Interviewer: The target is a bacterial DUF6876 domain-containing protein.

Target sequence: MQTTDINGNTELKTALAGFQGSEQYYRHWLRNIVYTEGVKYLADTAGAYWLIDIVASAQSVPQLKGESFQTWILDVYPDHHAKVYATDGNTTTLYSQEIPYTDFPLDSIKLFLADNVLLLPSEY

Starting nanobody sequence: QLQLVESGGGLVQAGGSLRLSCTASGSADGMGWFRQGPGKEREFVAVIILKGGDTYYVDSVKGRFTISRDNAKNTLYLQMNSLKSEDTAVYYCAASRLRDLRRKYWGKGTRVTVSS

Folding the sequences together gives this model.
Amino acid sequence: MQTTDINGNTELKTALAGFQGSEQYYRHWLRNIVYTEGVKYLADTAGAYWLIDIVASAQSVPQLKGESFQTWILDVYPDHHAKVYATDGNTTTLYSQEIPYTDFPLDSIKLFLADNVLLLPSEY
Amino acid sequence: QLQLVESGGGLVQAGGSLRLSCTASGSADGMGWFRQGPGKEREFVAVIILKGGDTYYVDSVKGRFTISRDNAKNTLYLQMNSLKSEDTAVYYCAASRLRDLRRKYWGKGTRVTVSS
């Protein structure tokens, strides 16, 4: 574990846990989803707008069409390789994508897509 | 309108266990627990997706806390094991409906004190 990332990771995780809802929603440029203040904070702070882009672009995949609730998981490995995947809010993986490299600062993050709103678990 | 009533808080020694309950007066799409420790902001603890049952926990409680529900009783539980002094807080049940995520429903809270 990188020592300088430990303190920054704790502050980010603490900030994310503090979002309890959202008064403002931001529309993704593909116009198929919106995201909350908490997700915008994550994207700004972690340089992770690419993650929102993956979620939005993946909605055209047949396995995800008609899924009104999706859980999205990003796992980052020590070699900076990552995997992003979606489930139906249960045990079934509906989409998976390998990411060869990311400097995303957390080892893992979970987001919910509910009725086309992308949000943090704490906002749900 | 949705009402949430928590119970099960109390005084417990470090290493001990408590089980919190929250009974809801109606339906919700998601339910979870938040807590507010002395001098701290309210923070997320755990959530369960009522459709499908998926769960998510803040890192500090993973492996020690388990969120669950009993649909027949419309009751949410938080089983808290291996309690630490930093778990001392007022614990709040919270609920949401997908149609209006700007509005979260809150219980009045139940106090948990962990003595070392």

Every structure and every effect on binding discussed here comes from computation, not measurement.

Numbering each chain sequentially, what happens with D to I at position 54 of the binder?

Designer: Predicted binding is essentially unchanged, so the parent stays. D54, in the CDR2 loop, forms a salt bridge with target K110 and hydrogen bonds with target T71 and G89. Isoleucine gives these up and rests against target F69 and G89, while binder T55 loses its backbone hydrogen bond to K110. The new nonpolar contact, with some hydrogen bonds gained elsewhere, may offset the losses.

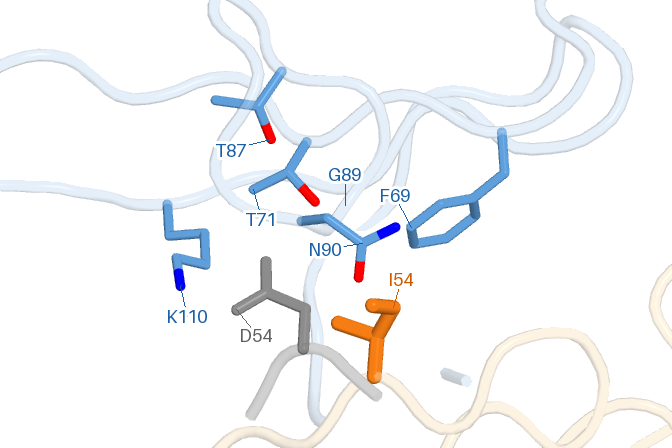
D to I at position 54, with the old side chain gray, the new one orange, and target residues including F69, T71, G89 and K110 blue. Each close-up shows one of several predicted models, with close polar atoms joined by dashes; the discussion ignores those that don't recur across predictions.

Interviewer: And D to N at position 54?

Designer: The calculation disfavors it. Asparagine keeps aspartate's shape but lacks the charge that pairs with target K110. The variant cannot be placed reliably on the target, so that explanation is tentative.

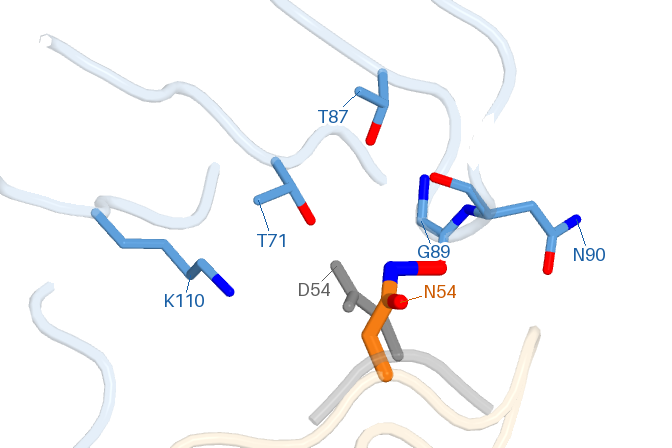
D to N at position 54, with target T71, G89 and K110.

Interviewer: What about D to S at position 54?

Designer: Predicted binding is reduced. Serine hydrogen bonds to the backbone of target G89, but the links to target T71 and K110 disappear, including that from binder T55. It seems too small to offer much in exchange.

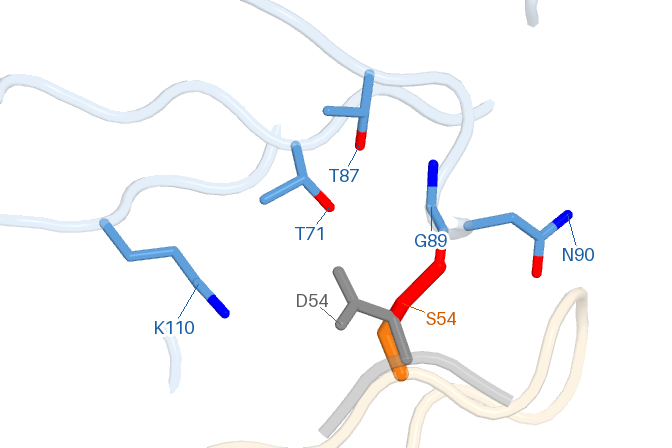
D to S at position 54, beside target T71, G89 and K110.

Interviewer: How does L to Y at position 101 fare?

Designer: It underperforms in silico. Binder L101, in CDR3, lies against the hydrophobic target residues V117 and L119. A larger, more polar ring may fit poorly there, though there is no dependable model of the complex to show it.

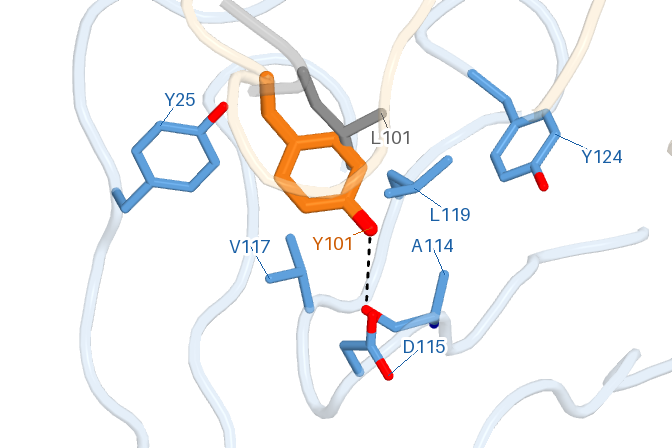
L to Y at position 101, with target Y25, V117 and L119.

Interviewer: What does G to S at position 30 do?

Designer: It is expected to enhance affinity. The glycine, in CDR1, only grazes target Y124, whereas serine sits against that residue and hydrogen bonds to its backbone. Binder D29 and S96 also settle against Y124. This closer fit plausibly outweighs the backbone hydrogen bonds lost at binder D29 and D54. The variant becomes the parent.

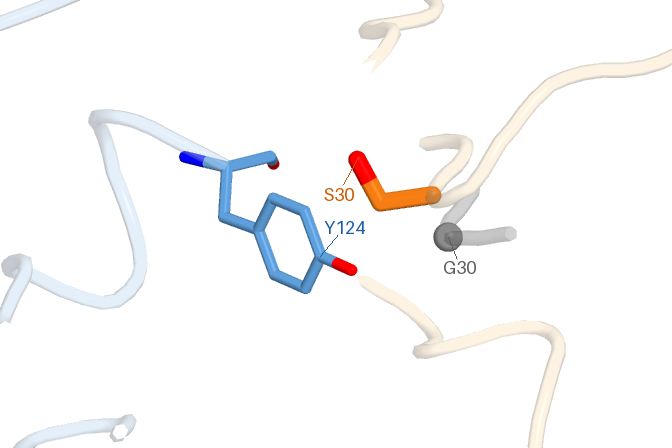
G to S at position 30, with target Y124.

Interviewer: On that parent, what about S to A at position 96?

Designer: Predicted binding is reduced. Alanine still touches target Y124, but binder T55 loses its hydrogen bond to target K110, and binder L101 parts from target L119. The serine hydroxyl may help position CDR3, although the local contacts don't explain the result.

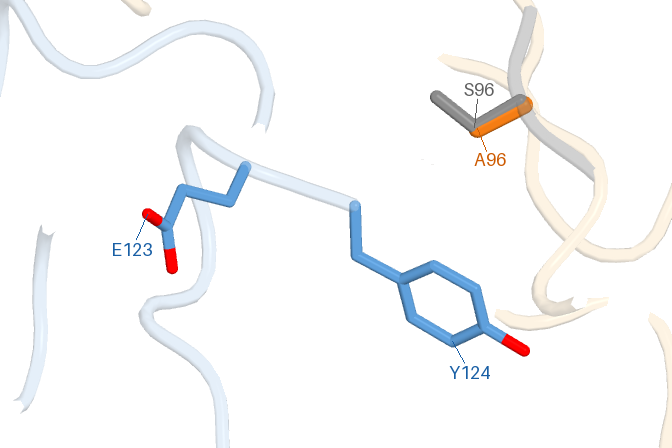
S to A at position 96, near target E123 and Y124.

Interviewer: And K to Y at position 104?

Designer: That is strongly disfavored by the calculation. In the parent, binder K104 lies along target Q20 and hydrogen bonds to its backbone. The variant has no trustworthy bound arrangement, so I can only infer that a rigid, neutral ring is a poor replacement for a flexible, positive side chain.

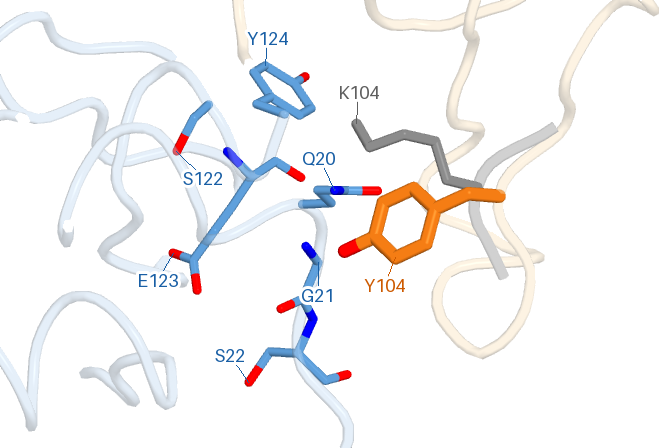
K to Y at position 104, with the variant overlaid on the parent's pose beside target Q20, E123 and Y124.

Interviewer: What comes of I to P at position 49?

Designer: Predicted binding is greatly improved, and this variant becomes the parent. Proline, at the start of CDR2, meets the same aromatic target residues as isoleucine: F69, F112 and Y124. Nearby, binder D54 regains its backbone hydrogen bond with target G89 and leans against target T71. Binder K104 gains a hydrogen bond to the backbone of target E123, while binder F44 and W106 lose touch with target A17 and Q20, respectively. Proline restricts the backbone, so it may hold the loop in a shape that suits this surface.

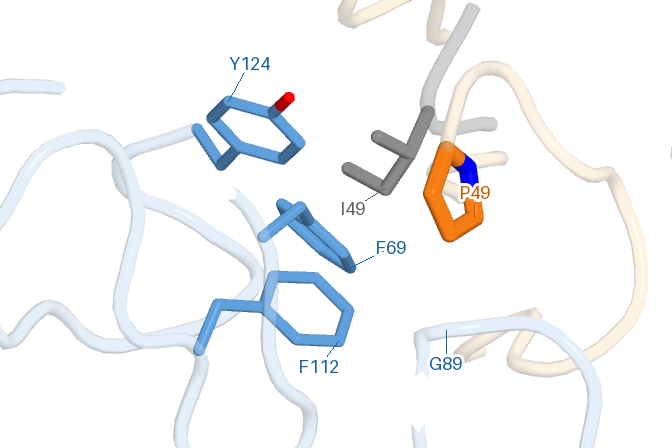
I to P at position 49, with target F69, G89, F112 and Y124.

Interviewer: What about L to W at position 50?

Designer: It underperforms in silico. Neither residue makes a lasting contact with the target, so the interface offers no explanation.

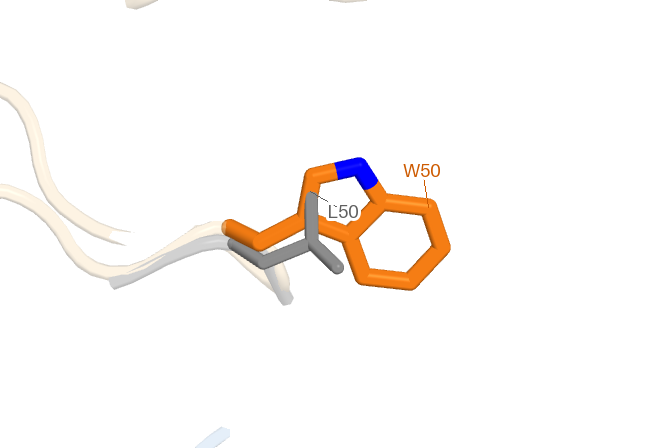
L to W at position 50, with no target residue close enough to draw.

Interviewer: How does D to H at position 54 compare with the parent?

Designer: It is expected to reduce affinity. Histidine keeps a hydrogen bond to target T71, adds another to the backbone of target D88, and reaches target F69 and Q70. However, the backbone pairing with target G89 goes, as do the backbone hydrogen bonds from binder T55 to target K110 and binder R42 to target Q20. Accommodating the ring may cost more than its contacts return.

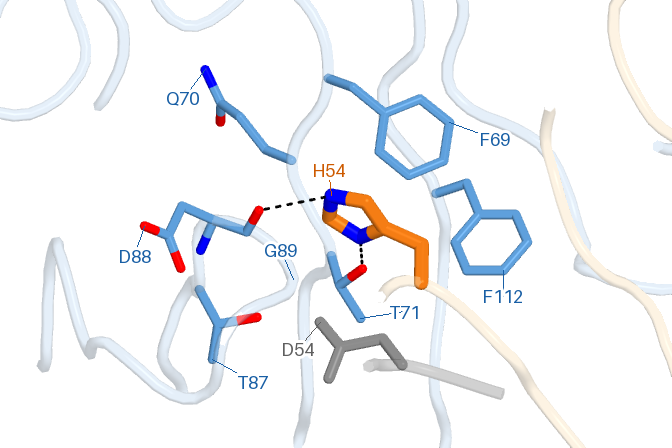
D to H at position 54, among target F69, Q70, T71, D88 and G89.

Interviewer: And S to L at position 30?

Designer: Predicted binding is about the same, so serine stays. Leucine exchanges the hydrogen bond to the backbone of target Y124 for nonpolar contact across target F69, F112 and Y124. Other binder residues also gain contact with Y124, but binder L98 leaves target D115 and binder K104 loses its bond to target E123. The gains and losses appear to cancel.

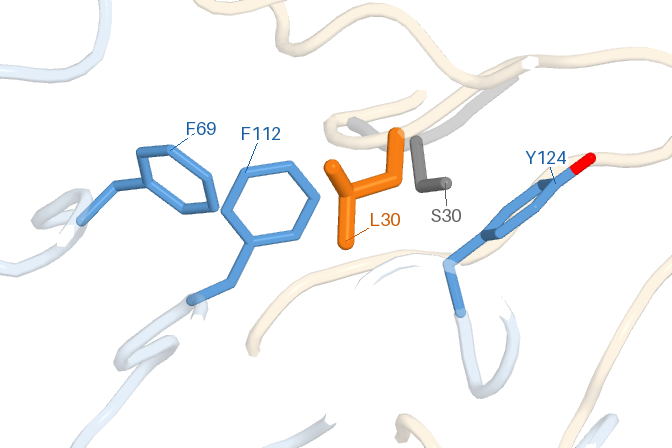
S to L at position 30, with target F69, F112 and Y124.

Interviewer: What is the effect of S to G at position 96?

Designer: The calculation disfavors it. In this parent, serine only brushes target Y124, and glycine has no consistent target contact. So small a loss explains little. Since alanine also underperforms, serine may matter mainly for the binder's own loop shape.

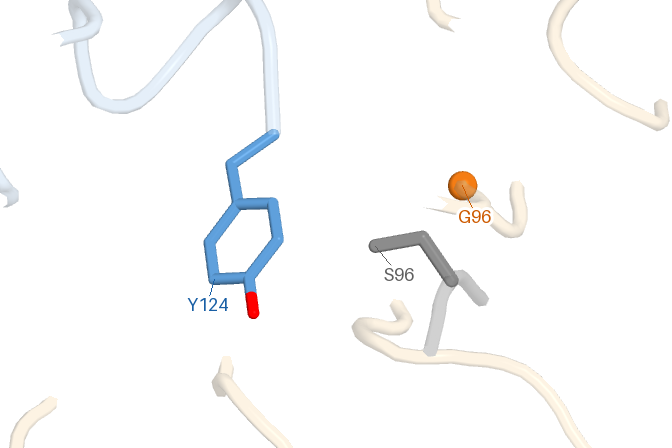
S to G at position 96, with target Y124.

Interviewer: What about D to L at position 54?

Designer: Predicted binding is sharply reduced. Leucine keeps the backbone pairing with target G89 and touches target N90, but loses target T71. The hydrogen bonds from binder R42, T55 and K104 to target Q20, K110 and E123, respectively, also vanish. Unlike isoleucine, it gains no contact with target F69 to compensate, though those substitutions belong to different parents and aren't strictly comparable.

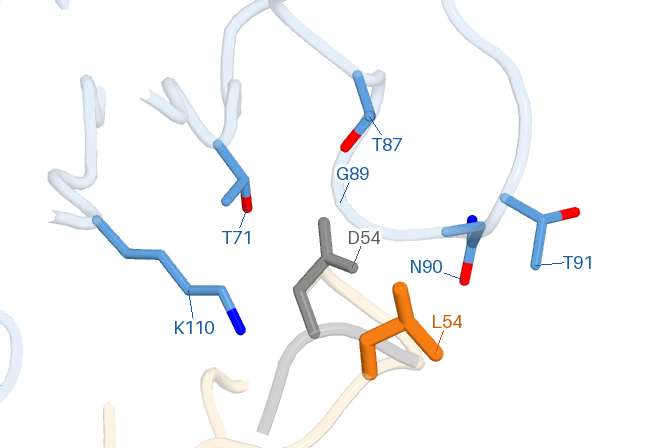
D to L at position 54, beside target T71, G89, N90 and K110.

Interviewer: How does R to V at position 102 turn out?

Designer: It performs much like the parent in silico and isn't carried forward. The arginine has only marginal contact with target S22. Valine forms a backbone-to-backbone hydrogen bond with S22 and touches target E23, while binder L101 gains contact with target G21 and S22. These additions bring no clear predicted benefit.

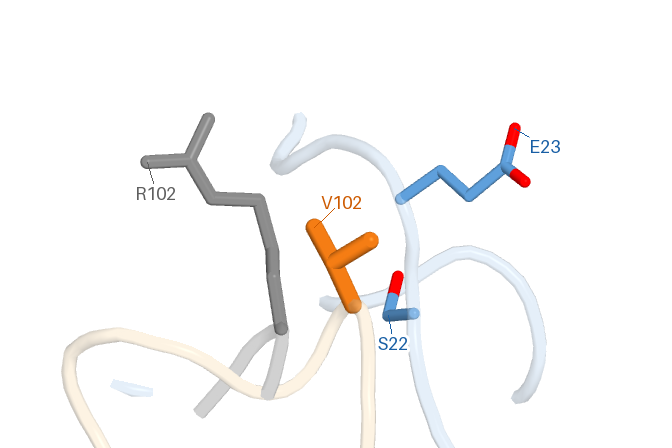
R to V at position 102, with the parent overlaid on the variant's pose beside target S22 and E23.

Interviewer: And K to D at position 104?

Designer: That is expected to reduce affinity substantially. Binder K104 rests against target Q20 and donates hydrogen bonds to the backbone of target E123 and Y124. Aspartate is shorter, cannot donate those bonds, and would bring negative charge toward the acidic E123. This is inference, as the variant's placement is uncertain.

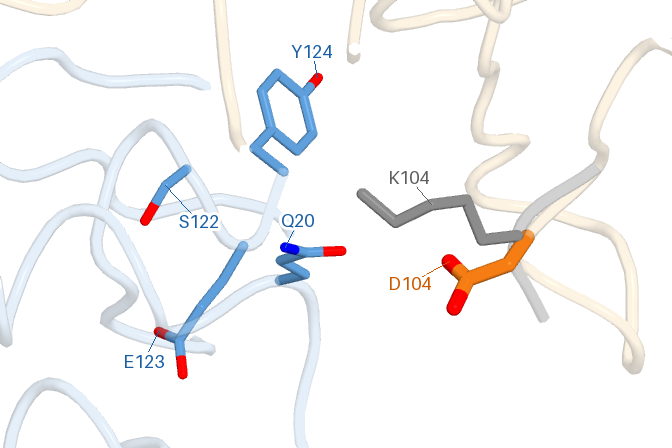
K to D at position 104, with the variant overlaid on the parent's pose near target Q20, E123 and Y124.

Interviewer: What does S to D at position 30 do?

Designer: It underperforms by a wide margin in silico, with no reliable bound model. Serine hydrogen bonds to the backbone of target Y124, and leucine can use the surrounding aromatic rings instead. Aspartate probably does neither well, and burying its charge there would be costly.

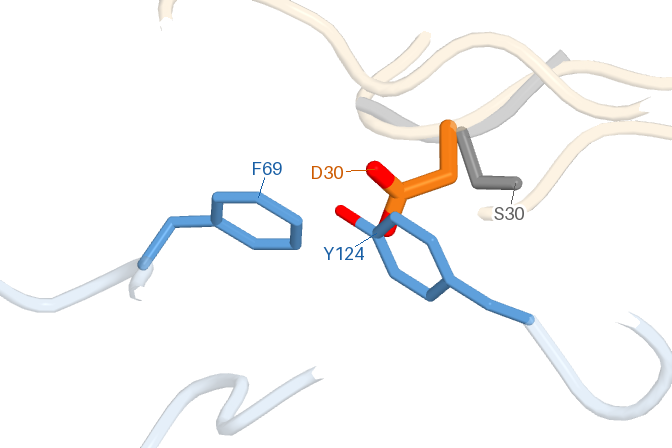
S to D at position 30, with the variant overlaid on the parent's pose beside target F69 and Y124.

Interviewer: Which design comes out best overall?

Designer: The one carrying G to S at position 30 and I to P at position 49. Its predicted binding is greatly improved over the starting nanobody, and its interface is modelled with confidence.

Final sequence: QLQLVESGGGLVQAGGSLRLSCTASGSADSMGWFRQGPGKEREFVAVIPLKGGDTYYVDSVKGRFTISRDNAKNTLYLQMNSLKSEDTAVYYCAASRLRDLRRKYWGKGTRVTVSS

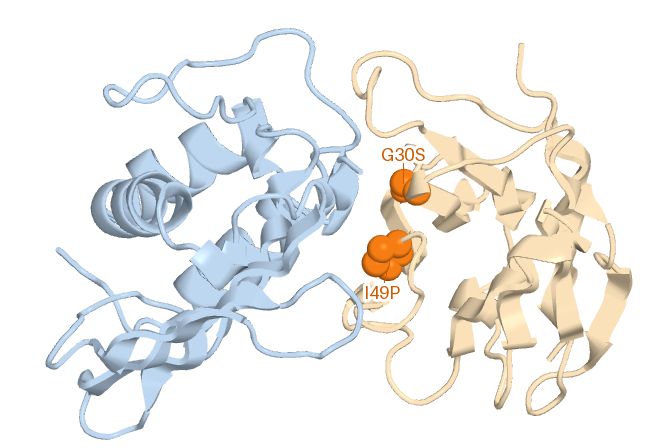
The whole final complex, with the target pale blue, the binder pale orange, and the changed binder side chains S30 and P49 as orange spheres.

Interviewer: So what does this target want from a binder?

Designer: The predictions favor a close fit to the target's aromatic patch of F69, F112 and Y124, with hydrogen bonds to the nearby backbone. On the binder, that means proline at 49, serine or the roughly equivalent leucine at 30, and lysine at 104 to reach target Q20, E123 and Y124. They favor keeping aspartate at 54 against target T71 and G89, matched only by isoleucine in the starting design. Serine at 96 and leucine at 50 and 101 are also preferred to the alternatives tried, for less clear reasons.

In the model, binder F44, V47 and Y56 gather around target P121, binder F34 and R42 meet target Q20, binder L98 touches target A114 and D115, and binder D59 forms a salt bridge with target K13. No variant tests those positions.

The calculation most strongly disfavors aspartate at binder position 30, aspartate or tyrosine at 104, and leucine at 54. Extra contacts alone don't ensure better predicted binding, particularly when they displace existing backbone hydrogen bonds.